The binder covers a patch near the C-terminal end of a Mycoplasmopsis thioredoxin, where a β-strand runs through a short loop into a helix. It is a nanobody, and its CDR loops lie along the strand and against the helix.

Target sequence: MFQEINTDEFKQNVLPNNKGKFILVFHALWCPPCRQFKNPLTELAEKDGVQVYRINVDENPSLAAEYRVSSIPAWFIYNNGEVAYNGGGYLPYEEIKKVFDSVK

Starting nanobody: QVQLVESGGGLVQAGGSLRLSCAASGRTDSLGSVGWFRQAQGKEREFVATIGWIVDRTYYTNSVKGRFTISRDDATNTVYLQMNSLKPEDTAIYYCAASRSYFPDEDIRESNFDYWGQGTQVTVSS

Predicted starting complex, target first:
């Protein structure tokens, strides 16, 4: 499932209740590579059943600062309530899937 | 953590080739980007090339494009820098470096790398 969420939804609902593996992505509407990244992320959610959460940095500046996001898109793969892998930039579906599957 | 050991440096004539190796050991399963920096005598250390540890993406500084090729061997946790058509200006100490994060080329900076090797000298004679 692919969901746009805010800080409260992430901290109060997602993080406490999702003990599995998911991806958190920071983006903005003005960010061309972020717009391109939506297609691979949608594919990951639809084809592989991955939980994908996206946070708009303009509407959630405190959360972006907490994660020290300096450029977007920025992505964080959680496993068991902790960040297990992170990176930045656009990746095509095959590459982001390879990264996601590498986290155990 | 992570230990990086470079090898393959040496003296070579201009136009020649060398292959550098960087063997990674320790907790290597979570590395993001691995690459090479170099430092010529009296100059600041500069970016040369990177490869994603998992992501099949490579990046090069402009002065080495077409001459240098970075690659990795997942079975041995080793990253290679194949250096062809070497020039005297390629003379430097070459350092292997690794980060826990994956970076696209616009974010590649020395300060983003957490682990560093001891360096290996490459000298290109004219």
């Amino acid at each position: 499932m692919f969901q746009e969420i805010n800080t409260d939804e992430f901290k109060q609902n997602v993080l406490p209740n999702n003990k599995g593996k998911f991806i958190l992505v920071f983006h903005a509407l003005w960010c061309p590579p972020c717009r391109q990244f939506k297609n691979p992320l949608t594919e990951l959610a639809e084809k592989d059943g991955v939980q994908v959460y996206r946070i708009n940095v303009d509407e959630n500046p405190s959360l972006a600062a907490e994660y020290r996001v300096s450029s977007i898109p920025a992505w964080f793969i959680y496993n068991n309530g902790e960040v297990a892998y992170n990176g930045g930039g656009y990746l095509p579906y095959e590459e982001i899937k390879k990264v996601f599957d590498s986290v155990k | 953590q992570v230990q990086l050991v470079e090898s393959g440096g040496g003296l070579v004539q201009a136009g020649g080739s060398l292959r550098l190796s960087c063997a990674a050991s320790g907790r290597t399963d979570s590395l993001g980007s691995v690459g090479w920096f170099r430092q010529a005598q009296g100059k600041e250390r500069e970016f040369v090339a990177t490869i994603g540890w998992i992501v099949d993406r490579t990046y090069y500084t402009n002065s080495v494009k077409g001459r240098f090729t970075i690659s990795r061997d997942d079975a041995t946790n080793t990253v290679y820098l194949q250096m062809n058509s070497l020039k005297p200006e390629d003379t430097a100490i070459y350092y292997c470096a690794a980060s826990r994060s994956y970076f696209p080329d616009e974010d590649i900076r020395e300060s983003n790398f957490d682990y560093w090797g001891q360096g290996t000298q490459v000298t290109v004679s004219s």

Residues are numbered sequentially along each chain, without an antibody scheme. All structures and binding outcomes here are computed, and none is measured. Each variant is compared with the parent sequence, the best design so far, which stays in place unless a substitution is carried forward.

## I54T in CDR2

With I54T, computed binding goes down sharply. The binder's Ile54 packs against the target's Tyr85, Lys98, Val99 and Ser102, and its backbone hydrogen-bonds to Lys98. The variant has no reliable pose, perhaps because the smaller, more polar threonine cannot reproduce that fit.

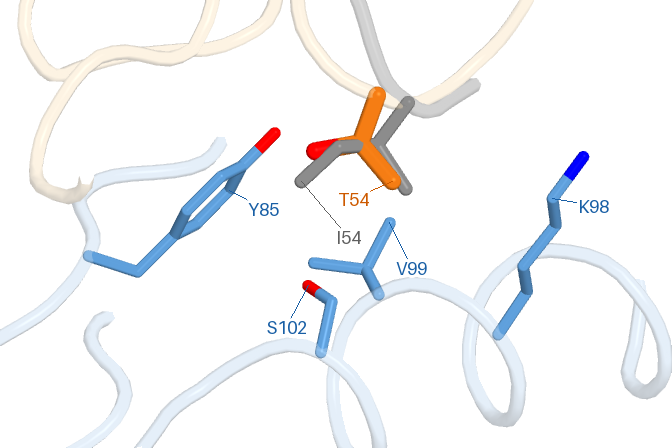
I54T beside Tyr85, Lys98, Val99 and Ser102, with the old side chain gray, the new one orange and target residues blue. Only one of the repeated predictions is pictured each time, with dashes for its possible hydrogen bonds; the text goes by what most predictions agree on, which may be fewer bonds.

## V55Y in CDR2

V55Y brings a large drop in computed binding. The binder's Val55 rests on the target's Leu91, whereas the tyrosine variant cannot be placed with confidence. An aromatic ring may be too bulky so close to the helix.

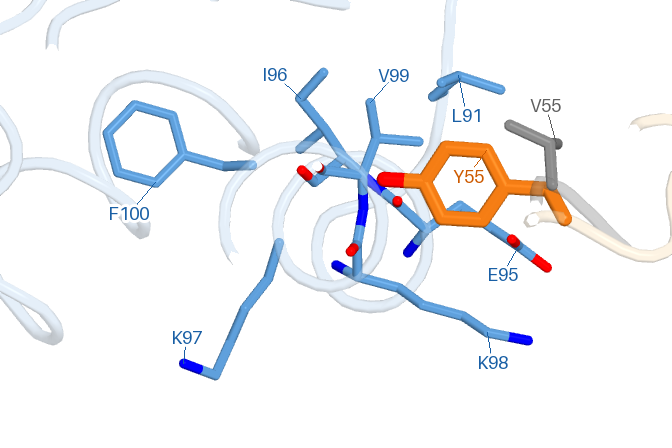
V55Y laid onto the parent's pose, with target Leu91 and Glu95 through Phe100.

## G32S in CDR1

Computed binding falls steeply with G32S. The binder's Gly32 only grazes the target's Tyr85, and serine leaves the pose uncertain. So faint a contact explains little, though the loop may need glycine's small size or backbone freedom.

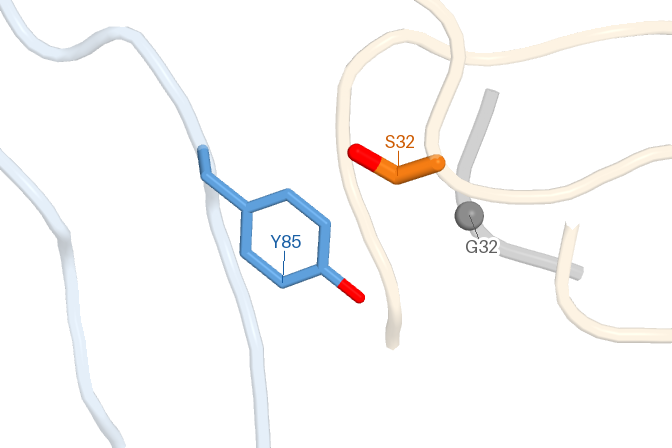
G32S near target Tyr85.

## S101N in CDR3

S101N sends computed binding far down. The binder's Ser101 hydrogen-bonds to Asn86 on the target strand. Asparagine can make hydrogen bonds too, but no dependable pose emerges, suggesting that side-chain length and geometry matter here.

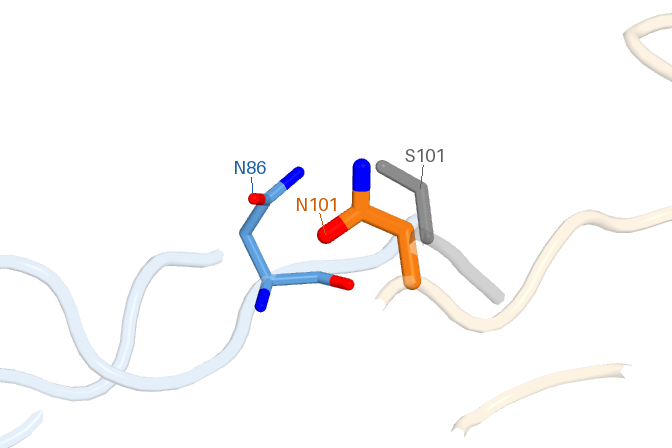
S101N beside target Asn86.

## Y102S in CDR3

For Y102S, computed binding goes down heavily. The binder's Tyr102 packs on the target's Trp75 and Leu91 and makes backbone-to-backbone hydrogen bonds with Asn86 and Gly88. Serine keeps those backbone groups yet gives no confident placement, so the ring's packing probably helps hold the pairing together.

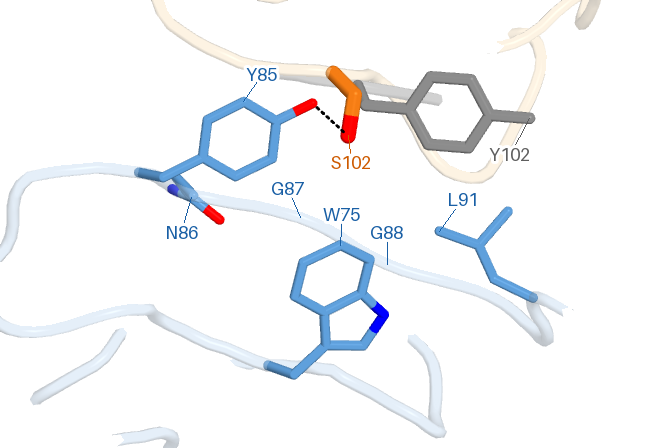
Y102S with target Trp75, Tyr85 through Gly88, and Leu91.

## L31Y in CDR1

L31Y lowers computed binding. The backbone of the binder's Leu31 hydrogen-bonds to the target's Tyr85, which the new tyrosine merely brushes. Elsewhere, the binder's Arg57 gains a salt bridge to the target's Glu95, while binder Asp56 loses its backbone hydrogen bond to that residue. The new side chain may shift the loop out of position.

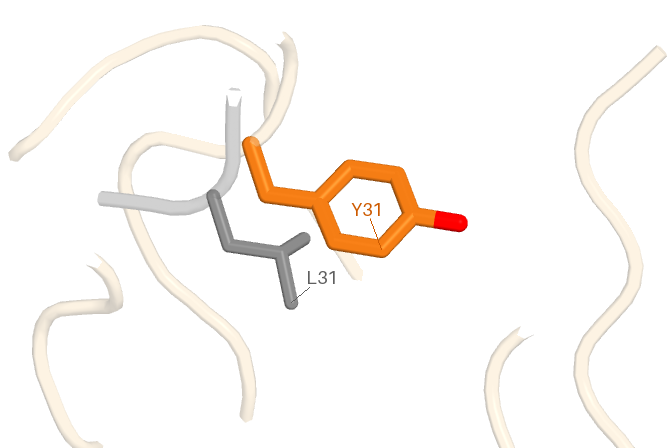
L31Y, with no target residue close enough to draw.

## V55I in CDR2

Computed binding holds about level with V55I, and the parent sequence stays. Isoleucine keeps valine's packing on the target's Leu91 and also reaches Val99, so a little extra hydrocarbon seems to fit. The binder again gains the Arg57 salt bridge and loses the Asp56 backbone bond to target Glu95, and these changes may cancel out.

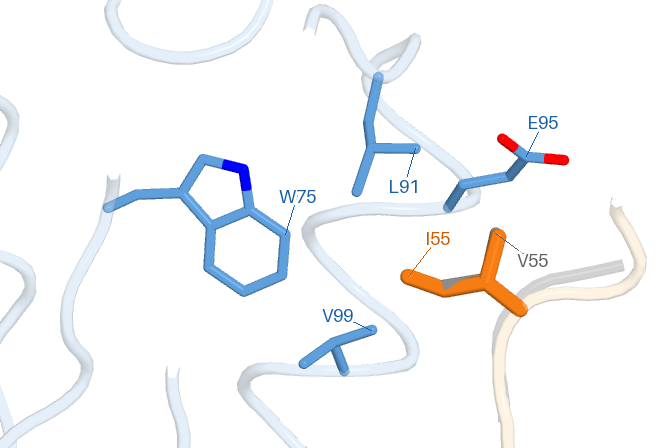
V55I among target Trp75, Leu91, Glu95 and Val99.

## G32V in CDR1

G32V cuts computed binding severely. Glycine's light touch on the target's Tyr85 gives way to an unresolved pose. With serine faring similarly, this binder position may have little room for any side chain.

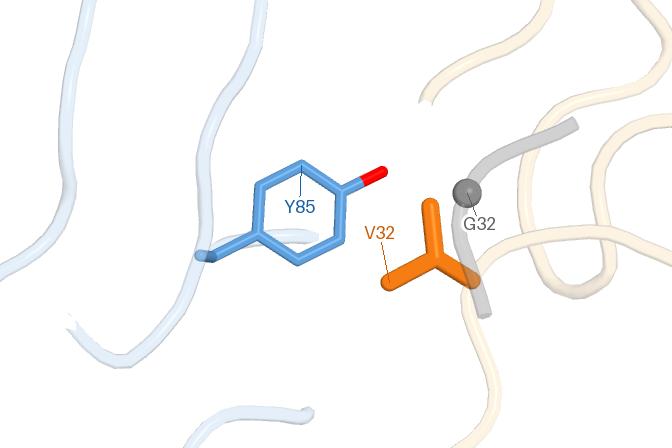
G32V near target Tyr85.

## S101W in CDR3

Under S101W, computed binding drops a long way. Tryptophan replaces the small serine that hydrogen-bonds to the target's Asn86, and the complex is no longer modelled convincingly. Like asparagine, it may be too large to sit against the strand.

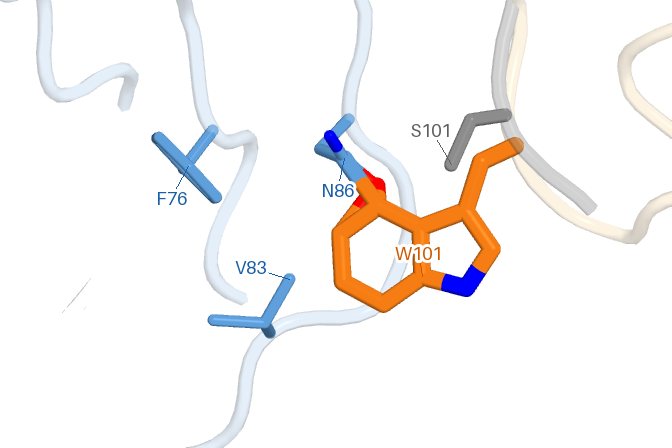
S101W with target Phe76, Val83 and Asn86.

## S30D in CDR1

With S30D, computed binding goes up, and the substitution is carried forward into the parent sequence. Serine and aspartate both only skim the target's Tyr85, so the contacts do not explain the gain. The added negative charge or a change in loop preference could contribute.

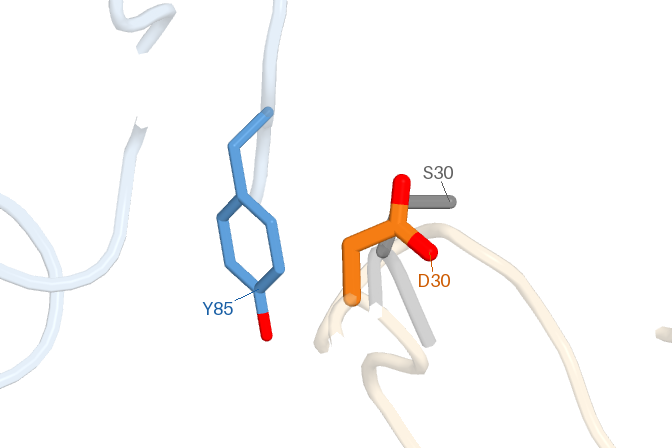
S30D near target Tyr85.

## R57L in CDR2

R57L raises computed binding and joins S30D in the parent sequence. The binder's Arg57 lightly touches the target's Tyr90, Leu91 and Pro92; leucine brushes only Leu91. Binder Val55 now packs on target Glu95, and binder Tyr102 gains packing on Leu91, a contact also seen at the start. The framework's Arg72 is no longer close to the like-charged target Lys98. The benefit may come from the binder settling better overall, since leucine itself contacts so little.

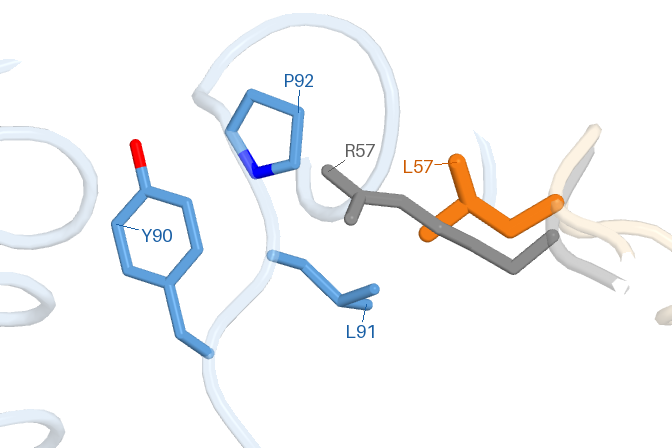
R57L beside target Tyr90, Leu91 and Pro92.

## S101P in CDR3

Computed binding plunges with S101P. Serine's hydrogen bond to the target's Asn86 gives way to a pose too uncertain to interpret. Proline has neither a hydroxyl nor a backbone NH, and its ring may distort the loop just before the binder's Tyr102.

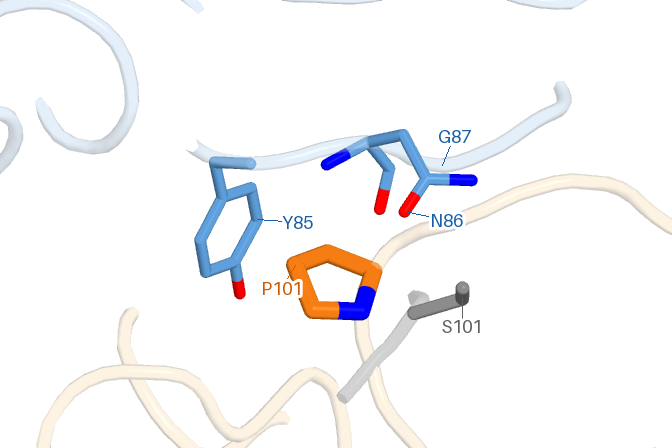
S101P laid onto the parent's pose, with target Tyr85, Asn86 and Gly87.

## L31I in CDR1

L31I takes computed binding down by a wide margin. The binder's Leu31 reaches the target's Tyr85 through its backbone, and the isoleucine variant has no trustworthy pose. Together with the tyrosine result, this hints that leucine's shape supports the loop conformation behind that hydrogen bond.

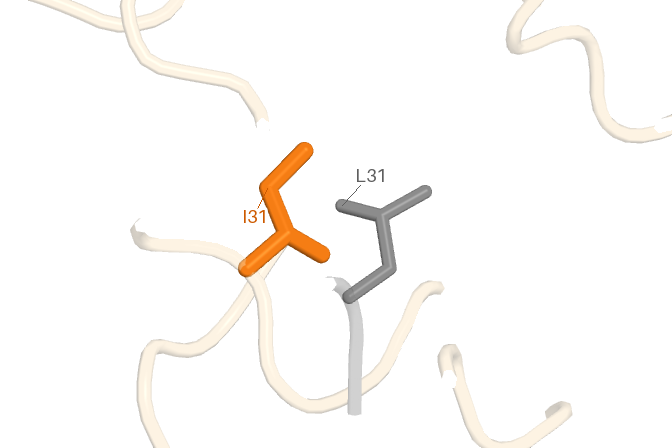
L31I, with no target residue within drawing range.

## S101Y in CDR3

S101Y leaves computed binding much lower, with no clear placement on the target. Tyrosine has a hydroxyl, but holds it far from where serine sits to bond with the target's Asn86. The substitutions tried here all suggest a need for something both small and polar.

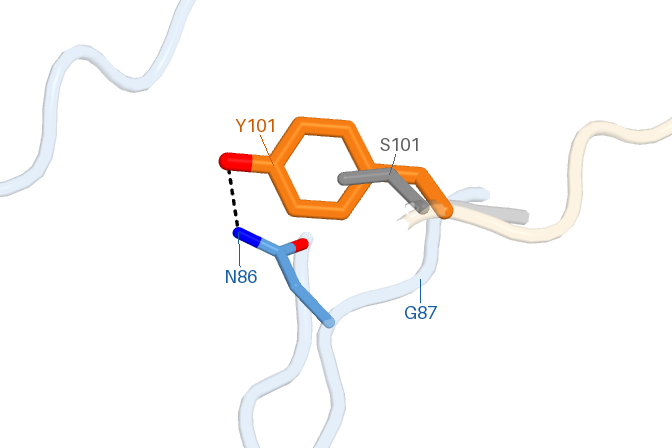
S101Y beside target Asn86 and Gly87.

## D56L in CDR2

After D56L, computed binding goes down greatly. In the parent sequence, the binder's Asp56 makes a backbone hydrogen bond to the target's Glu95, despite their like charges, and a salt bridge to Lys98. Leucine removes the repulsion but cannot form the bridge, and the pose becomes doubtful. The acid probably contributes more than it costs.

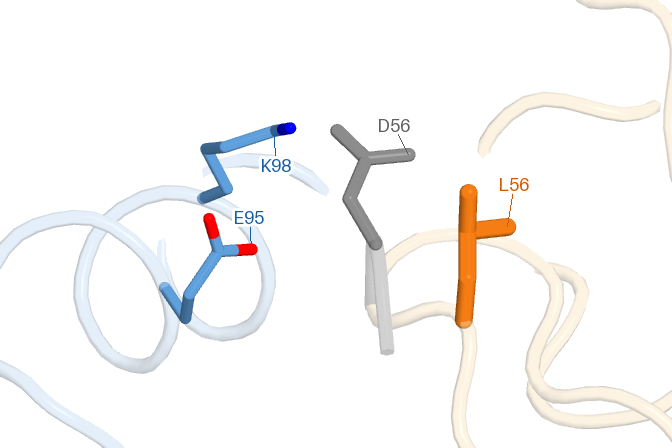
D56L with target Glu95 and Lys98.

## I54L in CDR2

I54L produces a steep fall in computed binding. The pose shifts, and leucine makes no steady target contact where isoleucine packed on the target's Tyr85, Lys98, Val99 and Ser102. Leucine keeps the size and threonine the branching, so the site appears to need isoleucine's combination of shape and hydrophobic bulk.

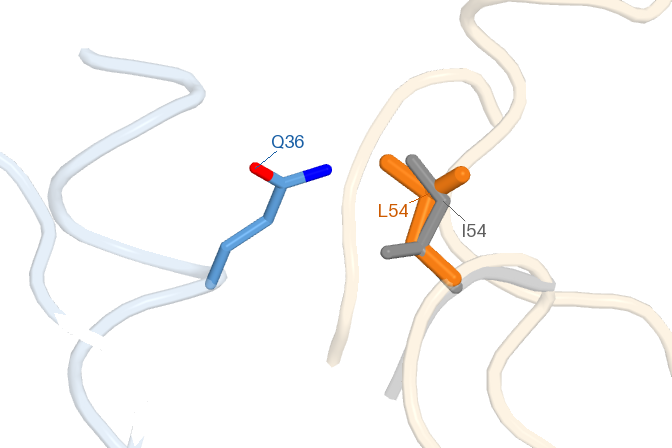
I54L with the parent binder laid onto the new pose and target Gln36 drawn.

## What the target wants

The best design carries S30D and R57L. Its computed binding is far above that of the start, and its predicted interface is moderately confident.

Final nanobody: QVQLVESGGGLVQAGGSLRLSCAASGRTDDLGSVGWFRQAQGKEREFVATIGWIVDLTYYTNSVKGRFTISRDDATNTVYLQMNSLKPEDTAIYYCAASRSYFPDEDIRESNFDYWGQGTQVTVSS

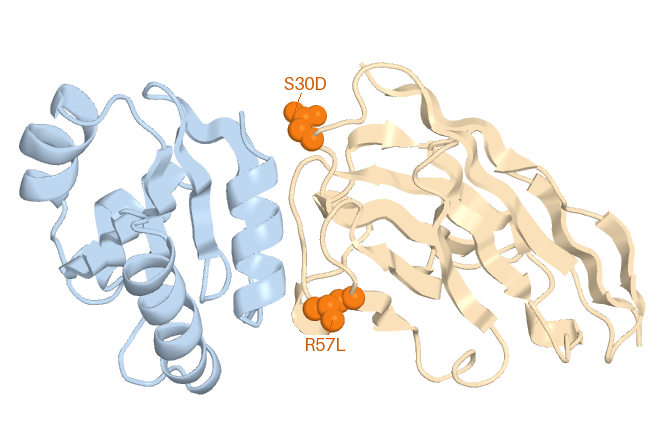
The final complex, with the target pale blue, the binder pale orange and the side chains that differ from the start as orange spheres.

Along the target strand, the predictions favor a small hydrogen-bonding serine at binder position 101, facing Asn86, and tyrosine at 102, covering Trp75 and Leu91 while its backbone pairs with the target's. In CDR1 they favor keeping Leu31 and Gly32 near the target's Tyr85. The binder's Pro104 packs on target Gly88 and Gly89, and its Asp107 hydrogen-bonds to target Ser71, though neither position was varied.

Against the helix, they favor isoleucine at binder position 54, a compact hydrophobic valine or isoleucine at 55, and aspartate at 56 to meet the target's Lys98. The predicted gains come at the rim, from aspartate at 30 and leucine at 57. The changes to avoid are bulk at 55, a side chain at 32, loss of the acid at 56 or the ring at 102, and even conservative swaps at 31, 54 and 101.